The target was a nuclear transport factor 2 family protein from Actinomycetota.

Target sequence: MAGPNDTTTYAEDELRRFYARHRALHEAGDWQGLGDLFTDDASYLDSVYGWSHGLPAIRSFLERSMTGLEDWSFPISAVAYDVDAGVILTHWSNRLPGTREDGTHYEVPGASVLTYAGEGRISRQMDLFDTAWMMREIKAWIADHDGALPYPDPGVRT

Starting minibinder sequence: LNEPLTKEEALEKAEKYLKKKHKEEGDDVSDEEIKEEAEEEVSILERIFEASPLYRDVDITEQNVIDFLGL

All structures and binding outcomes described here were predicted by computation, and none was measured.

## Round 1: I44V and E50A

Both mutations lay in binder helix 2, where I44 packed against target I142 and E50 only grazed target P154. The variant was predicted to bind about as avidly as the parent sequence, which was retained. V44 still reached I142 and A50 remained marginal, although binder F49 lost contact with target M135.

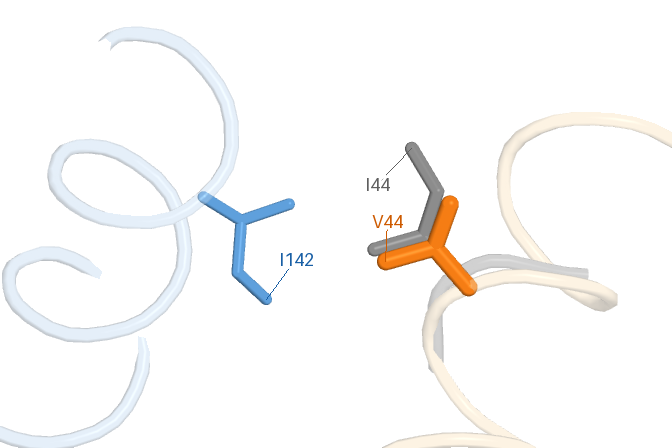
I44V beside target I142, with the old side chain in gray, the new one in orange and target residues in blue. In every panel, a dashed line is a polar contact in that particular model; the description keeps to bonds found in a majority of the models.

## Round 2: P53Q

P53, in the binder loop after helix 2, rested against target S65, G68, L69 and Y151. With P53Q, the modelled interaction suffered, and the mutation was dropped. Glutamine instead met target R64 and T67, and binder R56 lost its hydrogen bond to the R64 backbone. The compact, rigid proline probably both fitted this site and shaped the loop.

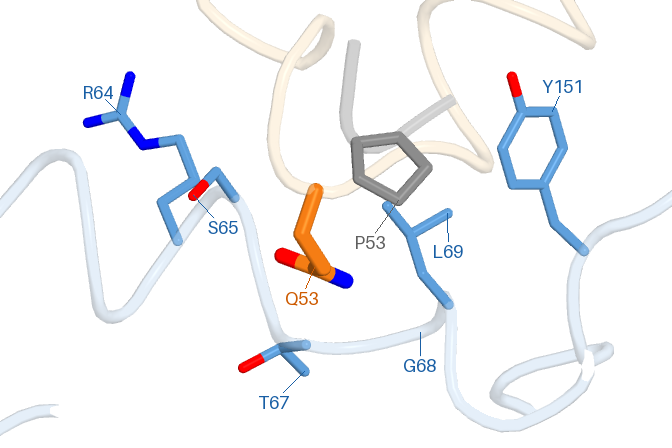
P53Q with target R64, S65, T67, G68, L69 and Y151.

## Round 3: L54R

The binder's next loop residue, L54, packed against target V48. Taken on its own, L54R was predicted to favor binding, and it entered the parent sequence. Arginine kept the V48 contact, reached target F129 and hydrogen-bonded to target N94. Its long aliphatic stem apparently replaced the leucine packing, while its tip added a polar interaction.

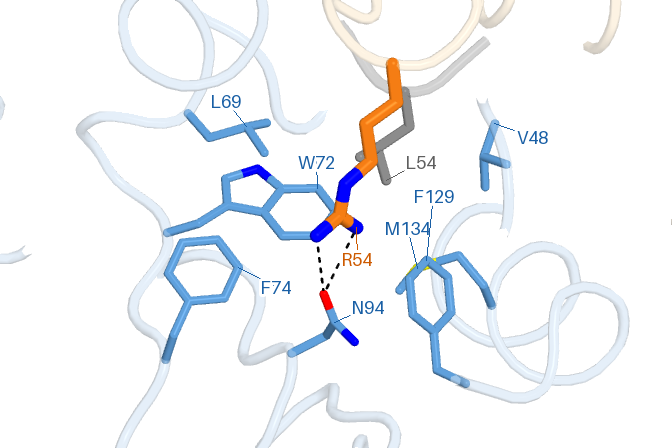
L54R with surrounding target residues, including V48, N94 and F129.

## Round 4: N64Y

N64, in binder helix 3, had no stable target contact in the parent sequence. With N64Y, binding was expected to be better, and the mutation was carried forward. The tyrosine packed against target M135, a favorable type of partner for an aromatic ring. Binder L45 left M135, but Y55 and V58 gained contacts with target I138 and V48, respectively, so the benefit may have been spread across this hydrophobic patch.

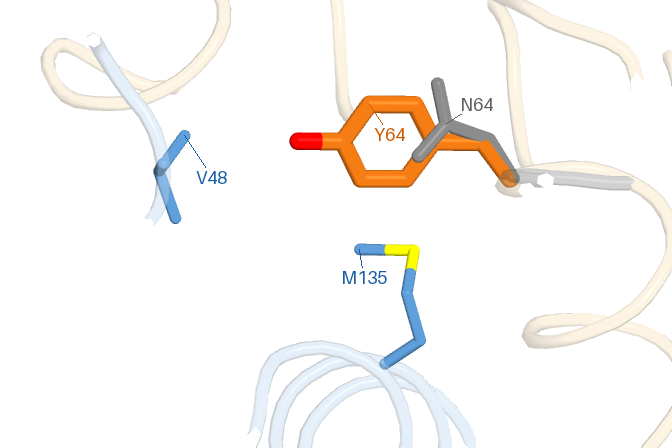
N64Y with target V48 and M135.

## Round 5: F68Q

F68, in binder helix 3, packed against target K139 and hydrogen-bonded to it through its own backbone. F68Q greatly weakened predicted binding and was discarded. The hydrogen bond survived, but the packing did not. Binder Y55, V58 and Y64 also lost the contacts gained in the previous round, suggesting that the phenyl ring supported the wider interface.

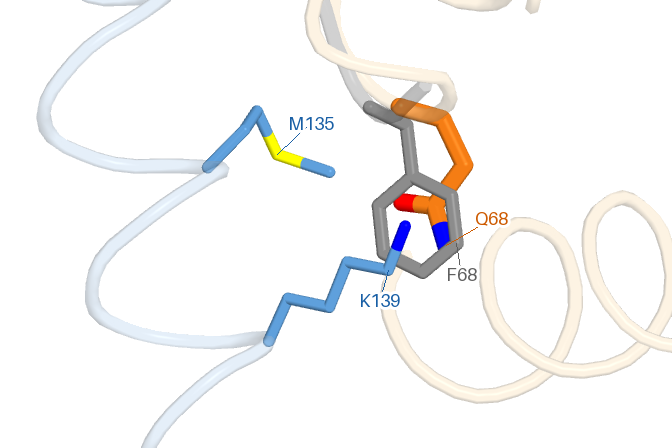
F68Q with target M135 and K139.

## Round 6: E41R

E41, in binder helix 2, formed a salt bridge with target K139. The E41R variant was predicted to bind far less avidly than the parent sequence and was not kept. Arginine found no stable partner. Replacing a charge pair with two positive charges probably outweighed a new hydrogen bond from the backbone of binder L69 to K139.

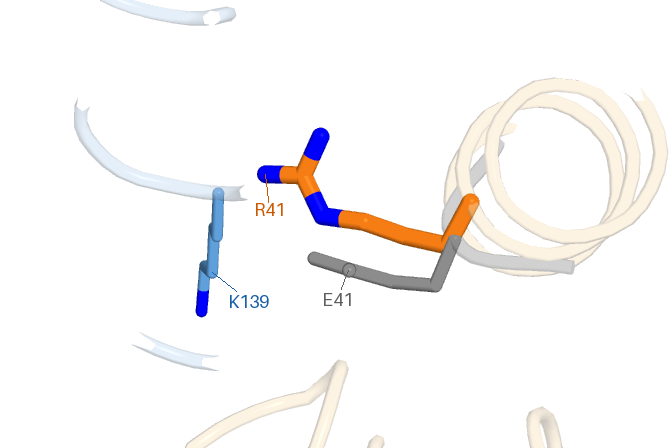
E41R with target K139.

## Round 7: V58S and F68V

Binder loop residue V58 packed against target V48 and Y49, while F68 lay against target K139. The computed interaction suffered in the double mutant, and the parent sequence stood. S58 only brushed V48, whereas V68 kept both K139 interactions and touched target M135. Lost hydrophobic bulk at either position could have been responsible.

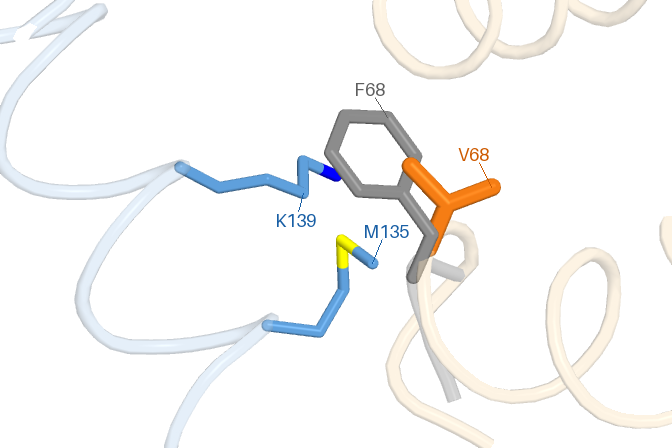
F68V with target M135 and K139.

## Round 8: V58L

Binder V58, in contact with target V48 and Y49, was next changed to leucine. On its own, V58L appeared roughly neutral for predicted binding and was not adopted. Leucine held V48 but not Y49, suggesting that the site tolerated a larger aliphatic residue without gaining from it.

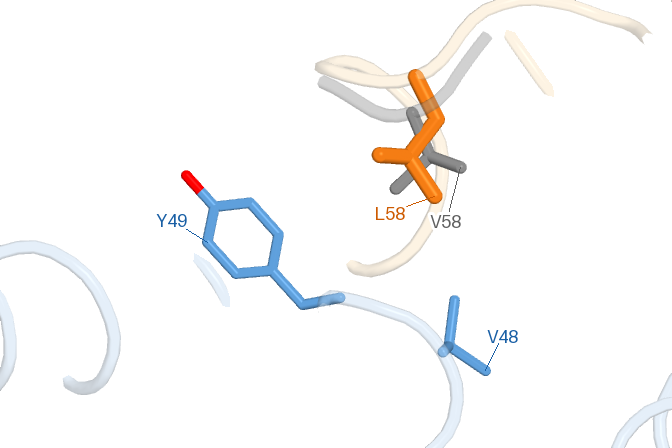
V58L with target V48 and Y49.

## Round 9: R47I

R47, in binder helix 2, packed against target L149 and hydrogen-bonded to the backbone of target G147. With R47I, binding was expected to be much poorer, so arginine stayed. Isoleucine kept the packing but could not supply the hydrogen bond. Binder Y55 gained contacts, but S52 lost its hydrogen bond to target Y151 and D67 left target M135. Arginine's reach and polar tip probably helped position this helix.

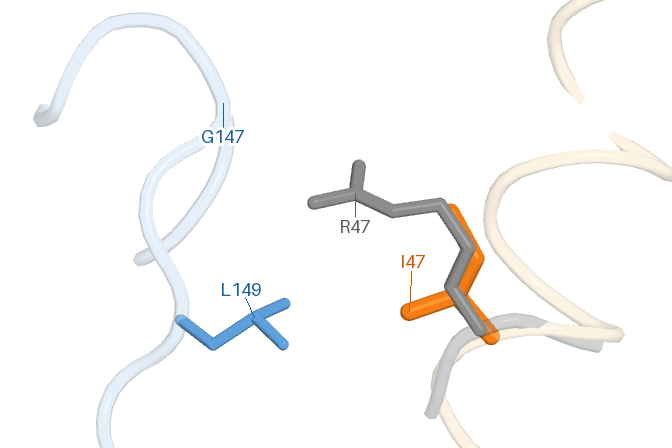
R47I with target G147 and L149.

## Round 10: L69G

Binder L69, in helix 3, made only glancing contact with target K139. L69G sharply weakened modelled binding and was set aside. Glycine made no stable contact, and although some packing formed elsewhere, the binder lost the E41 salt bridge and contacts from Y55 and Y64. Leucine's own target contact could hardly explain this, so glycine may have loosened helix 3 or its packing within the binder.

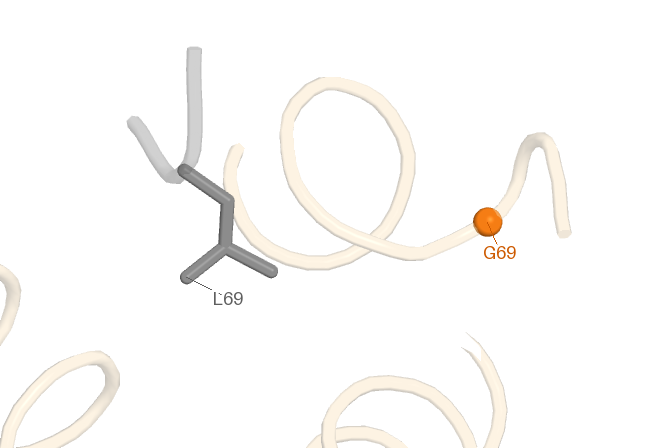
L69G, with the old binder laid onto the new pose and no target residue close enough to be drawn.

## Round 11: I48L and V58A

I48, in binder helix 2, packed against target I138 and I142, and V58 against target V48 and Y49. The double mutant was predicted to bind less avidly than the parent sequence, which remained in place. L48 kept I138 but traded I142 for target M135 and Y151, while A58 had no stable contact. Either the shifted packing or the shortened side chain could have caused the decline.

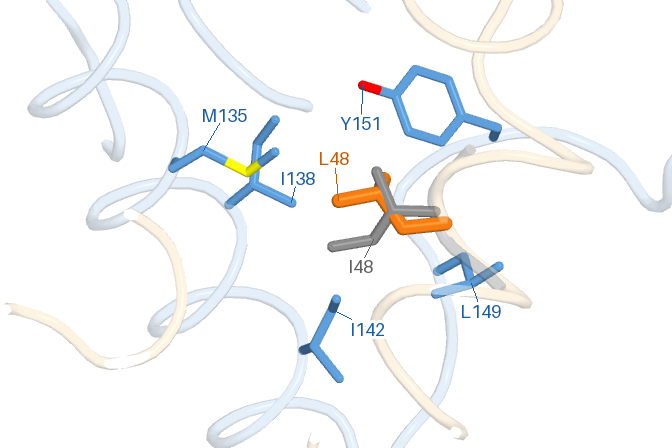
I48L with target M135, I138, I142, L149 and Y151.

## Round 12: S52K

S52, at the start of the binder loop, packed against and hydrogen-bonded to target Y151. The predicted interaction suffered heavily with S52K, which was discarded. Lysine lay against target T67 instead. New backbone hydrogen bonds formed nearby, but binder P53 lost target S65, suggesting that the long side chain displaced the loop.

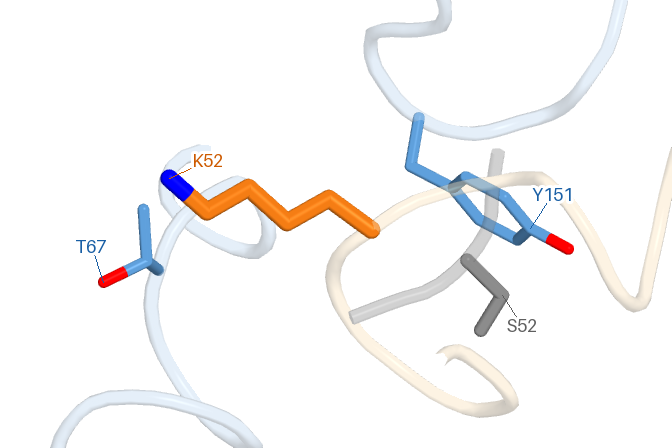
S52K with target T67 and Y151.

## Round 13: A51I and S52A

Binder A51, at the end of helix 2, and S52 both packed against target Y151, with the serine also hydrogen-bonding to it. Together, A51I and S52A were predicted to favor binding, and both joined the parent sequence. I51 reached target L149, and A52 stayed against Y151 without the hydrogen bond. Binder R54 exchanged its bond to target N94 for a salt bridge with target D46 and packing on S65. Added hydrophobic contact and the new charge pair may both have helped, but neither mutation was tested alone.

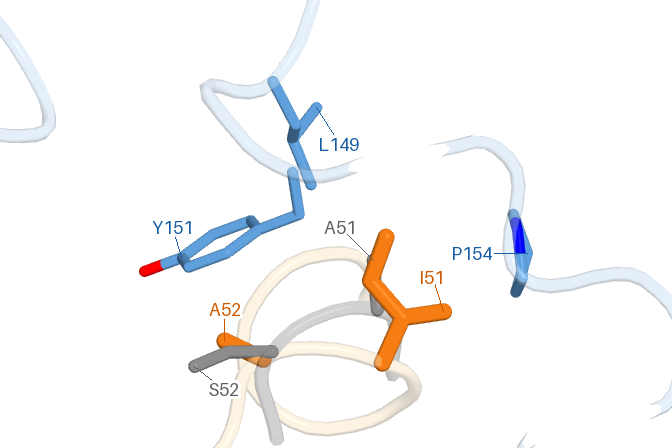
A51I and S52A with target L149, Y151 and P154.

## Round 14: A52Q

The binder's newly introduced A52 sat against target Y151. With A52Q, binding was expected to be far poorer, and alanine was retained. Glutamine still touched Y151, but binder P53 lost target S65 and R54 lost its salt bridge with target D46. As with lysine, the position seemed to lack room for a long side chain.

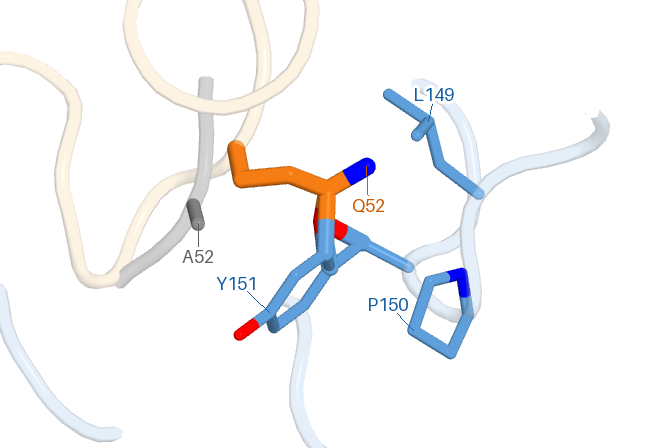
A52Q with target L149, P150 and Y151.

## Round 15: K7H and E41D

K7, in binder helix 1, had no stable target contact, while E41 paired with target K139. The two mutations greatly weakened computed binding and were dropped. H7 likewise made no stable contact, and D41 only grazed K139. Aspartate was probably too short to sustain the salt bridge, although an effect of K7H could not be excluded.

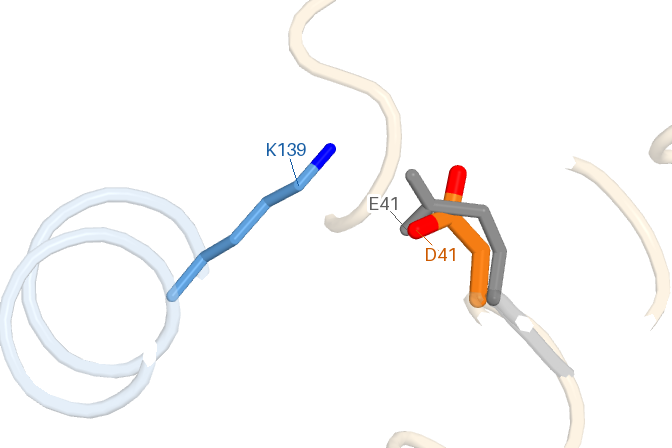
E41D with target K139.

## Round 16: F68L

Binder F68 now packed against target M135 as well as K139, with its backbone hydrogen bond intact. The F68L variant was predicted to bind much less avidly than the parent sequence and was rejected. Leucine preserved all these contacts, so they did not explain the result. Elsewhere, binder I44, R54 and R56 each lost an interaction, hinting that the ring's size and shape helped seat the binder.

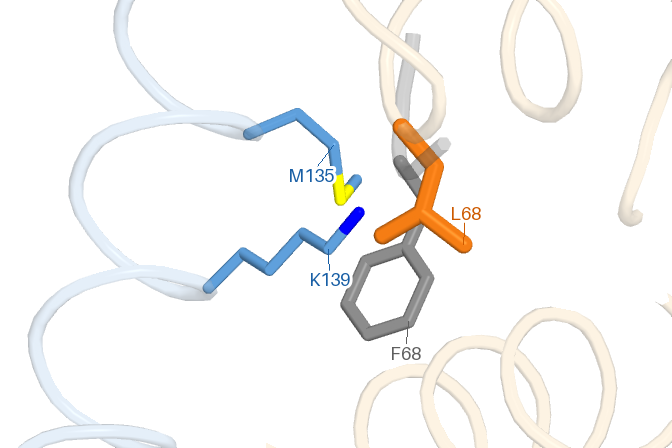
F68L with target M135 and K139.

## Round 17: D57A

Binder loop residue D57 packed against target Y49 and formed a salt bridge with target R64. The modelled interaction suffered severely with D57A, so aspartate was kept. The variant could not be placed reliably on the target, leaving its contacts unknown. Removing the charge that paired with R64 was a plausible cause.

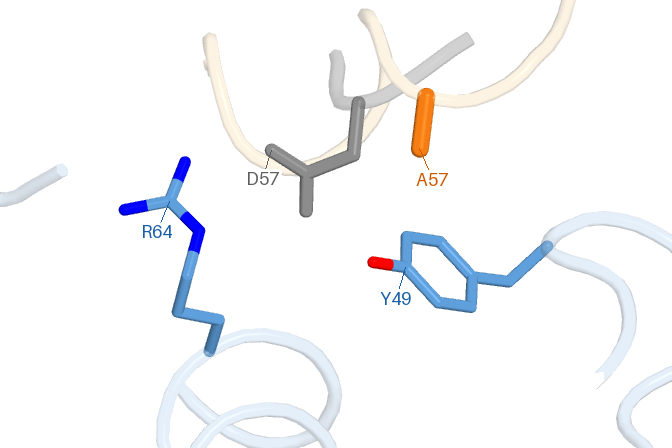
D57A laid onto the earlier design's pose, with target Y49 and R64.

## Round 18: P53I

Binder P53 still lay against target S65, G68, L69 and Y151. Taken on its own, P53I was predicted to disfavor binding strongly and was not adopted. No trustworthy binding arrangement emerged. Since both polar and hydrophobic replacements fared poorly, proline's shape and backbone constraint probably mattered more than hydrophobicity alone.

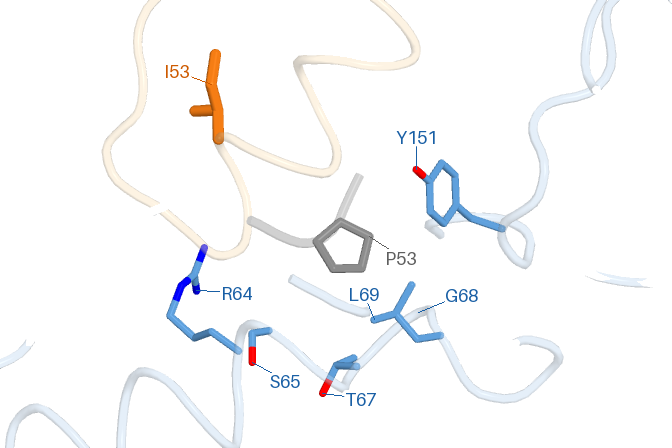
P53I laid onto the earlier design's pose, with target R64, S65, T67, G68, L69 and Y151.

## Final design and target preferences

The best design combined A51I, S52A, L54R and N64Y. It was predicted to bind far better than the starting sequence, with a confidently modelled interface.

Final sequence: LNEPLTKEEALEKAEKYLKKKHKEEGDDVSDEEIKEEAEEEVSILERIFEIAPRYRDVDITEQYVIDFLGL

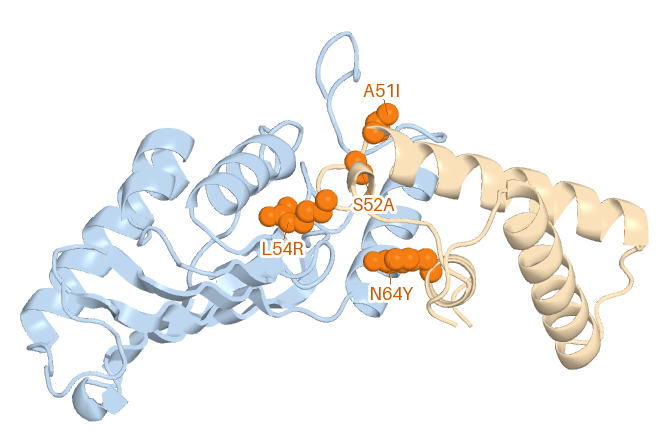
The final complex, with the target in pale blue, the binder in pale orange and side chains that differ from the start as orange spheres.

The predictions favored charge pairs at three sites: binder E41 with target K139, binder D57 with target R64, and binder R54 with target D46. They also favored covering the target's hydrophobic surface, with aromatic binder residues Y55, Y64 and F68 around M135, I44 and I48 against I142, and an aliphatic residue at 58 near V48 and Y49. Beside target L149 and Y151, the preferred binder combination was R47, I51, a small residue at 52 and proline at 53.

The predictions argued against reversing or removing the acidic charges at binder positions 41 and 57, and probably against shortening E41. They also disfavored long side chains at 52, replacing P53 or F68, isoleucine at 47, and glycine at 69, even though that last position had little direct contact with the target.